User: How can a binder engage a greasy, mostly helical patch while satisfying the acidic side chains and backbone groups around it? The target is a DinB-like domain-containing protein from Bacteroidota, and the binder is a nanobody.

Target: MDITALQFPIGKWSPKGEYTPEEFQERLNILKNIPAEYRALTENLSHEDLQKQYREGSWTIQQLINHVADMHLLHYIRFKHALTETDPNGVVAKIDAWATMEEAKTAPIAFSLQMIEGTHARWTYLIEQMSEEEFQRGYYHPIRQIYIKLIDALDMGAWHAKHHLEHIKLALGK

Starting nanobody: QVQLVESGGGLVQAGGSLRLSCAASGSLSFAFRMGWYRQAPGKQRELVAAITSHGVIKYADSVKGRFTLSRDNAKNTVYLQMNSLKPEDTAVYYCNVALYKSYWGQGTQVTVSS

In silico complex, binder last:
Amino acid sequence: MDITALQFPIGKWSPKGEYTPEEFQERLNILKNIPAEYRALTENLSHEDLQKQYREGSWTIQQLINHVADMHLLHYIRFKHALTETDPNGVVAKIDAWATMEEAKTAPIAFSLQMIEGTHARWTYLIEQMSEEEFQRGYYHPIRQIYIKLIDALDMGAWHAKHHLEHIKLALGK
Amino acid sequence: QVQLVESGGGLVQAGGSLRLSCAASGSLSFAFRMGWYRQAPGKQRELVAAITSHGVIKYADSVKGRFTLSRDNAKNTVYLQMNSLKPEDTAVYYCNVALYKSYWGQGTQVTVSS
Repeated sequence: MDITALQFPIGKWSPKGEYTPEEFQERLNILKNIPAEYRALTENLSHEDLQKQYREGSWTIQQLINHVADMHLLHYIRFKHALTETDPNGVVAKIDAWATMEEAKTAPIAFSLQMIEGTHARWTYLIEQMSEEEFQRGYYHPIRQIYIKLIDALDMGAWHAKHHLEHIKLALGK
Repeated sequence: QVQLVESGGGLVQAGGSLRLSCAASGSLSFAFRMGWYRQAPGKQRELVAAITSHGVIKYADSVKGRFTLSRDNAKNTVYLQMNSLKPEDTAVYYCNVALYKSYWGQGTQVTVSS
């Protein structure tokens, strides 16, 4: 079994730069709809299920859900920073350190599902207010060492949500 | 495929009325903003009126009270009712549809004679 295929079930993300209207609408629809997919897949999971991993040594389903809630809040904040400041440094996280905090391992997923829904509602409402010029604004990502335009940040958010949804499916044997 | 279909321009006497329409299809069937800009000879293109998918409308000051923008979301069509037309309204009117980029129609001439 290829560990890379388990780690990156839909491949690694990289910036695309330009999008057709169809491609843009697809990413926006993903951000709008995926919170319901997370809820449908996970809200009735038992404690035993929440401890399942998509590979040996990986995060558990509980950690994955809590991680998505945290990171998508950061994604939304990066949009607001890029729209209100000139080429800011993007807020970044040591994601392994965050995911291994006791709080992240034990927090009820109901809290994180609510966060994901609220964040995506505000985030997609903001996107629907943005001008063409605003989508060309961006931020510097210190860990990736690249400048990320908000149009690419939208794509990264849609990828990240799908990426971890696939990890949860793998952990459940689906 | 993205398509914008404009109609309704023409020649009209001052004080008259015209109704412009613009239908968006394909990937622009769910656009964030639809509306109209205009450009007179030798001038910069300027906003006339725009409406968001959430129903927020903005008008240029020069057309408030005379022009009415409306949107039929089911047909993804925007309409500009232009009343009390003045010679200074003479311009090429461009349908504008915004998603993450702006898309423009070919333009339709509106000519208001005195």

Advisor: It must cover nonpolar surface without stranding polar groups. All structures and effects on binding here are computed rather than measured. Each variant is built on the best design so far, the template. Numbering is sequential along each chain and follows no antibody scheme.

User: Binder Leu99, in CDR3, rests against target Pro21 and Phe24. Which binds more tightly, the Leu99Trp variant or the template?

Advisor: The template, by prediction. The variant finds no reliable pose, perhaps because the larger ring fits poorly in this setting.

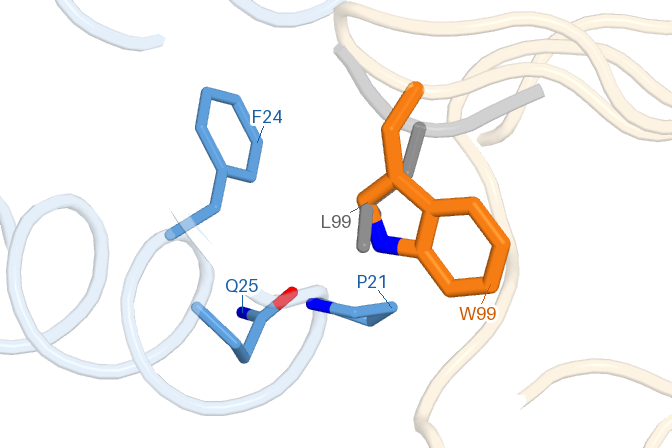
Leu99Trp beside target Pro21, Phe24 and Gln25, with the old side chain gray, the new one orange and target residues blue. Each close-up shows one of several predicted models, with close polar atoms joined by dashes; the description keeps to bonds found in a majority of the models.

User: Consider Phe32Leu, Ser53Ile and Tyr100Trp. In CDR1, Phe32 touches target Phe24, Leu28, Ile127 and Glu128, while CDR2's Ser53 has no steady partner. Tyr100 lies against target Tyr19, Phe24, Phe135 and Ile151 and hydrogen-bonds to Tyr19's backbone. Does the set raise, lower or preserve binding?

Advisor: It raises predicted binding and becomes the template. Trp100 keeps the tyrosine's contacts and adds target Glu18, Leu32 retains target Phe24 and Glu128, and Ile53 stays unengaged. The broader indole may cover the patch better, though no replacement is isolated.

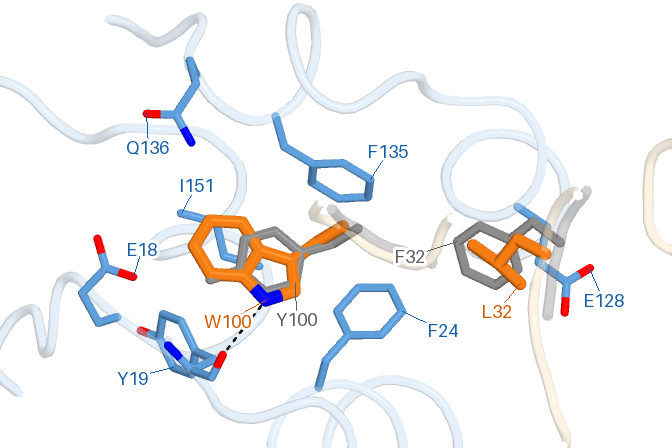
Tyr100Trp and Phe32Leu near target Tyr19, Phe24, Glu128 and Phe135.

User: Is complex formation favoured or disfavoured by Leu32Arg, where leucine meets target Phe24 and Glu128?

Advisor: Strongly disfavoured in the model, with no convincing pose. Despite the nearby glutamate, burying a charge against phenylalanine is probably costly.

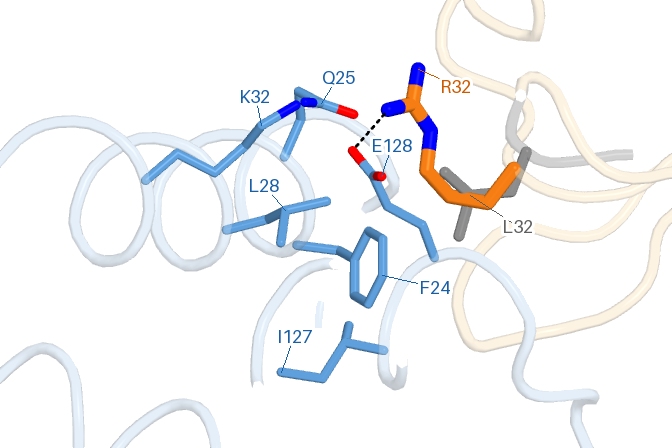
Leu32Arg among target Phe24, Leu28, Ile127 and Glu128.

User: Leu99Met, Trp100Asp and Ser102Arg replace the leucine on target Pro21 and Phe24, the indole on the aromatic patch, and a serine whose backbone bonds to target Glu132. Does variant or template bind more tightly?

Advisor: The template, by a wide predicted margin. The variant cannot be placed reliably. Aspartate on a greasy surface is a likely culprit, but the others may contribute.

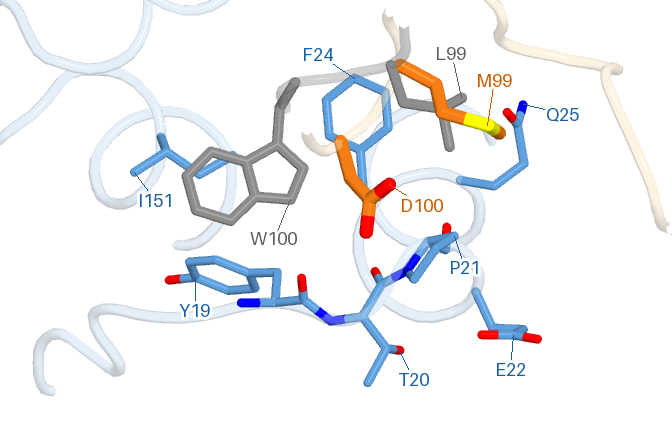
Trp100Asp and Leu99Met overlaid on the earlier pose, near target Tyr19, Pro21, Phe24 and Ile151.

User: Consider Leu99Trp on the current template, where leucine still touches target Pro21 and Phe24. Does binding rise, fall or hold?

Advisor: It is predicted to rise, and Trp99 is carried forward. It covers the same pair, while Leu32 gains target Phe135 and Trp100 loses target Glu18. The same replacement hurts the starting design, so its value depends on binder positions 32, 53 or 100, which may change how the ring is seated.

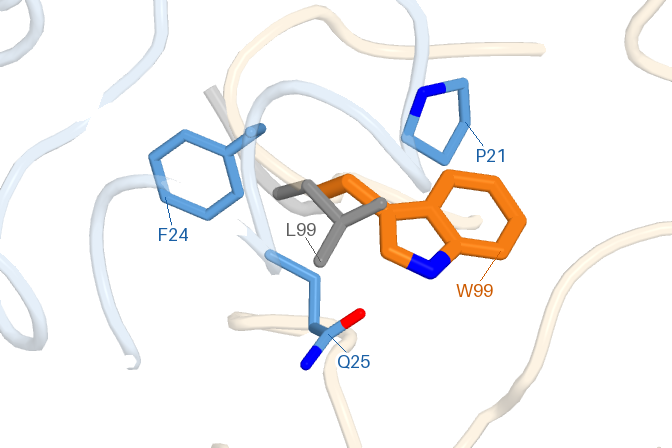
Leu99Trp with target Pro21, Phe24 and Gln25.

User: Binder Arg33 bonds to target Met130's backbone, and Ser102 to target Glu132. His54 touches target Tyr125 and bonds to Glu128 and Gln129. Do Arg33Thr, His54Met and Ser102Tyr favour or disfavour the complex?

Advisor: They heavily disfavour it in the prediction, leaving no dependable pose. Removing the hydrogen-bonding side chains of Arg33 and His54 together could explain that.

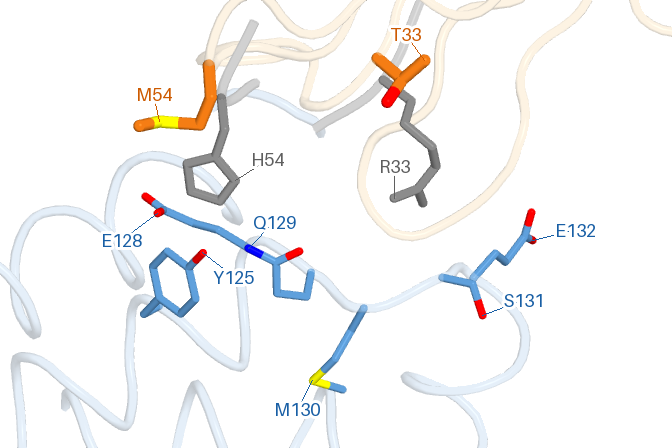
His54Met and Arg33Thr overlaid on the earlier pose, near target Tyr125, Glu128, Gln129 and Met130.

User: Binder Lys101 forms a salt bridge with target Glu18 and leans on Glu132. Compare Lys101His with the template: which binds more tightly?

Advisor: The template is expected to. His101 hydrogen-bonds to target Glu132 and Trp100 regains target Glu18, but the salt bridge disappears. Short, mostly neutral histidine seems a poor substitute between two acids.

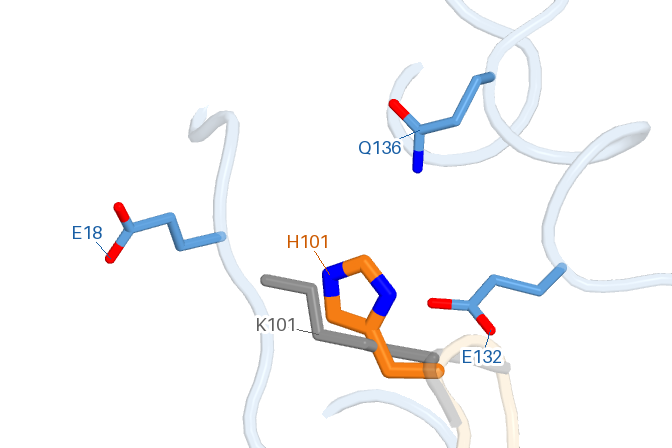
Lys101His near target Glu18, Glu132 and Gln136.

User: Consider Ala98Gln, at a CDR3 position with no lasting target contact. Does it raise, lower or preserve binding?

Advisor: It raises computed binding and joins the template. Gln98 bonds to target Met130's backbone and rests on Ser131, apparently reaching polar groups that alanine cannot. Binder Phe30, Trp99 and Trp100 also pick up target Lys32, Gln25 and Glu18, respectively.

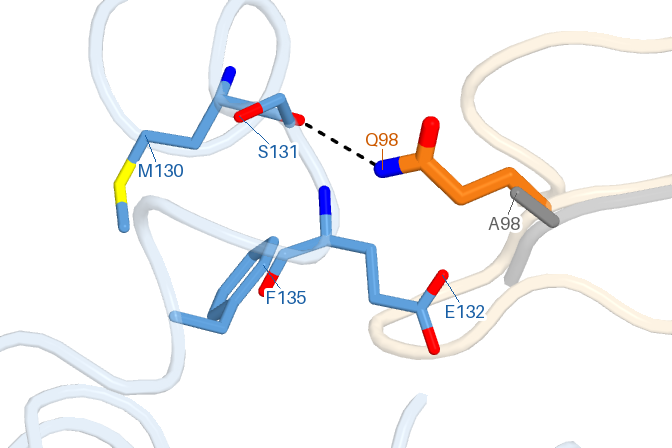
Ala98Gln beside target Met130, Ser131, Glu132 and Phe135.

User: Val56, in CDR2, has no steady partner. Is complex formation favoured or disfavoured by Val56Ile?

Advisor: Neither; predicted binding is about the same, so the template stays. Ile56 also lacks a steady contact, which may be why, and binder Phe30 lets go of target Lys32 without evident cost.

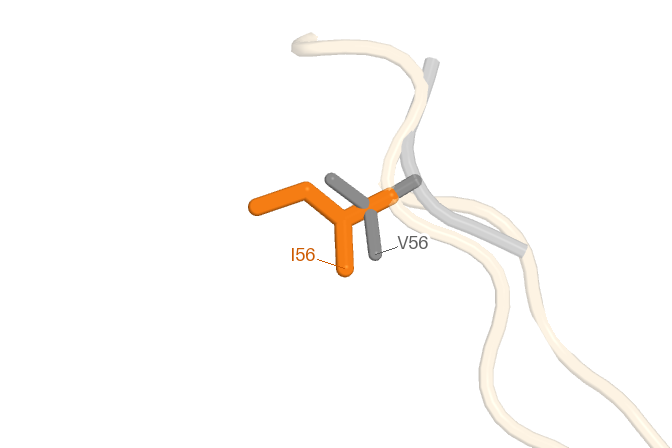
Val56Ile, with no target residue near enough to draw.

User: Binder His54 contacts target Tyr125 and Glu128, Lys101 pairs with target Glu18, and Ser102 bonds to target Glu132. Which binds more tightly, the template or a variant with His54Arg, Lys101Arg and Ser102Asn?

Advisor: They look equivalent in the model, and the template stays. Arg54 forms a salt bridge with target Glu128, Arg101 pairs with target Glu18 and Glu132, and Asn102 keeps the serine's bonds. Arg33 adds a bond to target Glu128's backbone. Lost packing by binder Phe30 and Trp99 may offset these gains.

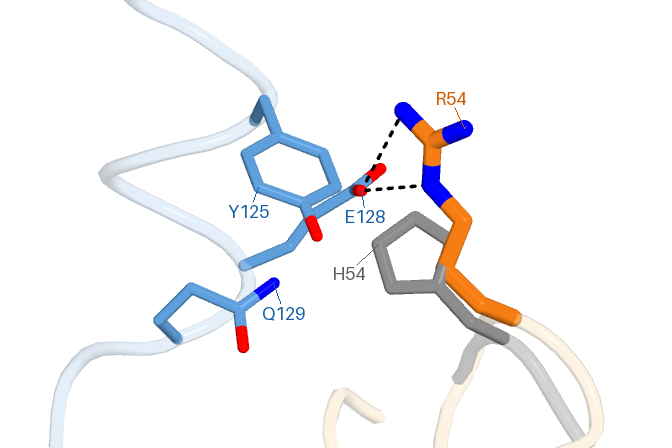
His54Arg beside target Tyr125, Glu128 and Gln129.

User: Consider Ser29Tyr, Arg33Ser and Ser102Thr. Ser29 grazes target Gln25, Arg33 bonds to target Met130's backbone, and Ser102 to target Glu132. Does binding rise, fall or hold?

Advisor: Predicted binding falls sharply, and no trustworthy pose emerges. Serine may be too short to replace Arg33, although both variants lacking that arginine also alter position 102.

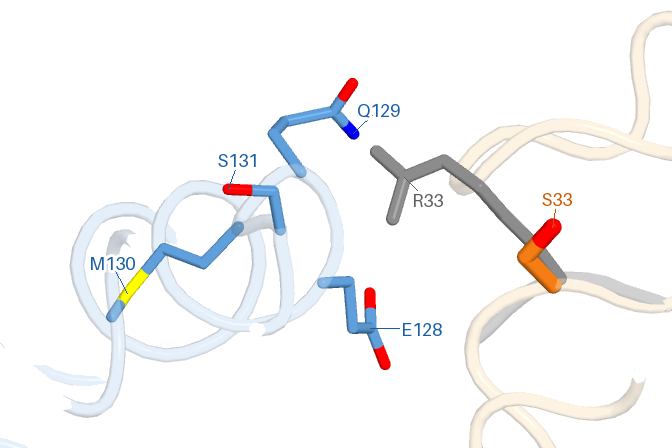
Arg33Ser overlaid on the earlier pose, near target Glu128, Gln129, Met130 and Ser131.

User: Binder Phe30 lies across target Gln25, Leu28, Asn29 and Lys32. His54 still meets target Tyr125 and Glu128, and Ser102 target Glu132. Do Phe30Gly, His54Arg and Ser102Asn favour or disfavour the complex?

Advisor: They favour it in the prediction, giving a new template. Gly30 only brushes target Phe24 and Gln25, Arg54 pairs with target Glu128, and Asn102 holds target Glu132. Arg33 gains target Glu128's backbone, while Trp99 loses target Gln25. The contacts alone do not explain the improvement. Since Arg54 and Asn102 bring no net gain alongside Arg101, glycine may help by relaxing CDR1, or keeping Lys101 may matter.

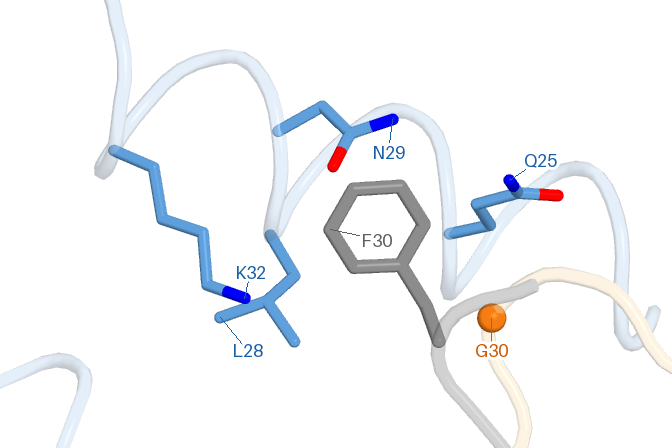
Phe30Gly near target Gln25, Leu28, Asn29 and Lys32.

User: Arg54Ile, Gln98Trp and Trp100Tyr replace the partners of target Glu128, of Met130 and Ser131, and of the aromatic patch. Does variant or template bind more tightly?

Advisor: The template is predicted to bind far more tightly, and the variant's placement is uncertain. Tyr100 is accommodated in the starting design, so suspicion falls more on trading two polar partners for bulky hydrophobic ones.

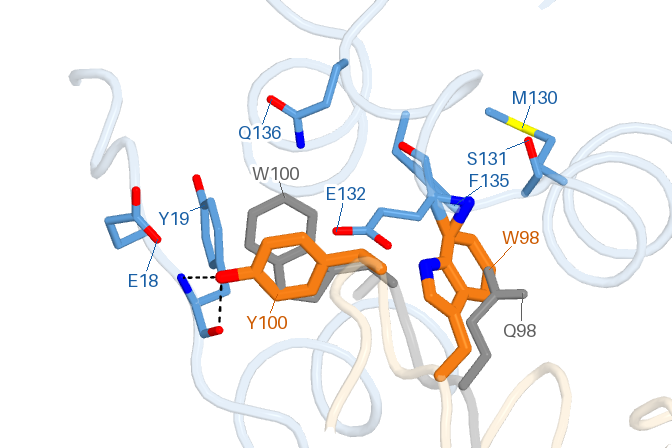
Trp100Tyr and Gln98Trp near target Tyr19, Met130, Ser131 and Phe135.

User: Consider Leu32Tyr, Lys101Arg and Asn102Arg. Leu32 touches target Phe24, Glu128 and Phe135, Lys101 meets target Glu18 and Glu132, and Asn102 bonds to the latter. Is binding raised, lowered or preserved?

Advisor: Greatly lowered in the model, with no credible pose. Arg101 is tolerated in another combination, so crowding by Tyr32 or a poor fit of Arg102 seems likelier.

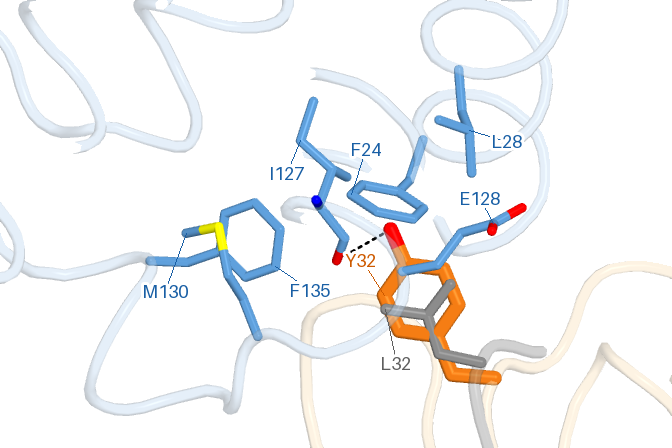
Leu32Tyr among target Phe24, Leu28, Glu128 and Phe135.

User: Binder Ile53 now rests on target Glu128, Arg54 pairs with that acid, and Trp99 covers target Pro21 and Phe24. Is the complex favoured or disfavoured by Ile53Val, Arg54Ser and Trp99Thr?

Advisor: Strongly disfavoured, by prediction. Val53 scarcely reaches target Glu128, Ser54 has no steady partner, and Thr99 still touches target Pro21 and Phe24. New contacts from binder Ser27 and Ser29 to target Glu22 apparently cannot make up for the lost salt bridge and smaller side chains.

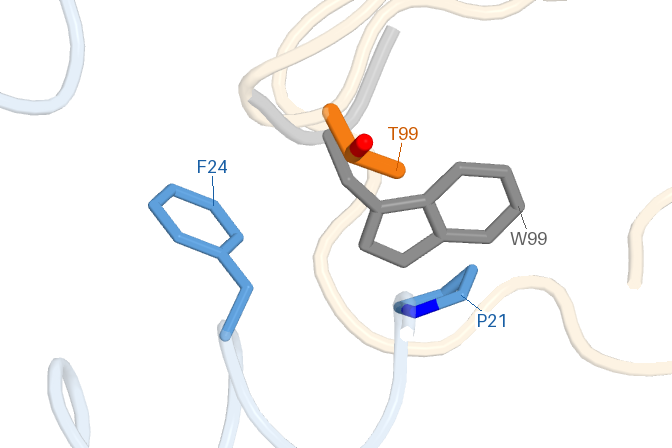
Trp99Thr beside target Pro21 and Phe24.

User: Binder Gly30 skims target Phe24 and Gln25, Leu32 meets target Phe24, Glu128 and Phe135, and Trp100 covers the aromatic patch. Which binds more tightly, the template or a variant with Gly30Phe, Leu32Glu and Trp100Phe?

Advisor: The template, by a large computed margin, and the variant has no well-defined pose. Glu32 would put an acid beside target Phe24 and Glu128, and Phe100's ring cannot donate a hydrogen bond. Either could contribute, as could the restored Phe30.

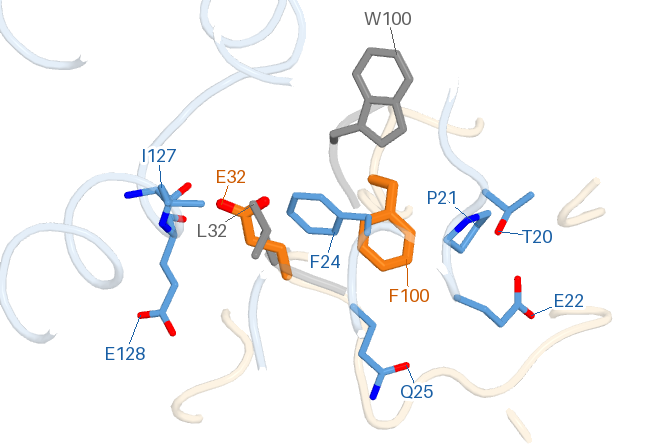
Trp100Phe and Leu32Glu overlaid on the earlier pose, near target Pro21, Phe24, Ile127 and Glu128.

User: Which design is best overall?

Advisor: The one carrying Phe30Gly, Phe32Leu, Ser53Ile, His54Arg, Ala98Gln, Leu99Trp, Tyr100Trp and Ser102Asn. It is predicted to bind far better than the start, with a confidently modelled interface.

Final nanobody: QVQLVESGGGLVQAGGSLRLSCAASGSLSGALRMGWYRQAPGKQRELVAAITIRGVIKYADSVKGRFTLSRDNAKNTVYLQMNSLKPEDTAVYYCNVQWWKNYWGQGTQVTVSS

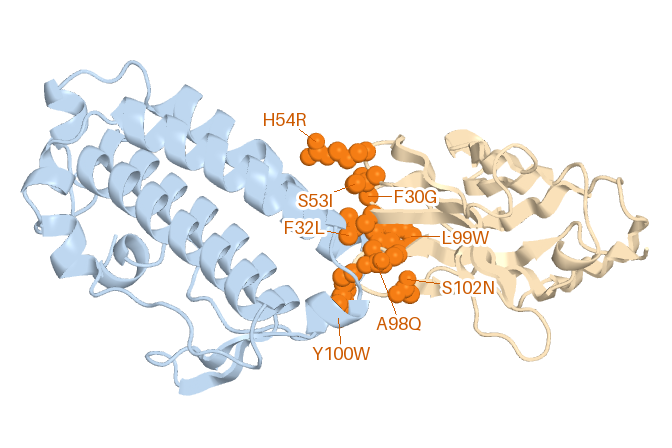
The final complex, with the target pale blue, the binder pale orange and side chains that differ from the start as orange spheres.

User: What does this target want from a binder?

Advisor: The predictions favour a hydrophobic centre. Binder Trp100 covers target Tyr19, Phe24, Phe135 and Ile151 while bonding to Tyr19's backbone, and a modest leucine at 32 shares that surface. With these neighbours, Trp99 suits target Pro21 and Phe24.

Around it, they favour polar side chains: positive Arg54 and Lys101 for target Glu128 and Glu18, long donors Arg33 and Gln98 for target Met130's backbone, and a small asparagine or serine at 102 for target Glu132. Binder position 30 needs no large ring.

They argue against arginine at binder position 32 and histitine-sized, mostly neutral stand-ins for Lys101, of which histidine is the one example here. Less certainly, because these replacements come in groups, they discourage acids at 32 or 100, bulky residues at 102, and short or nonpolar side chains at 33 and 54.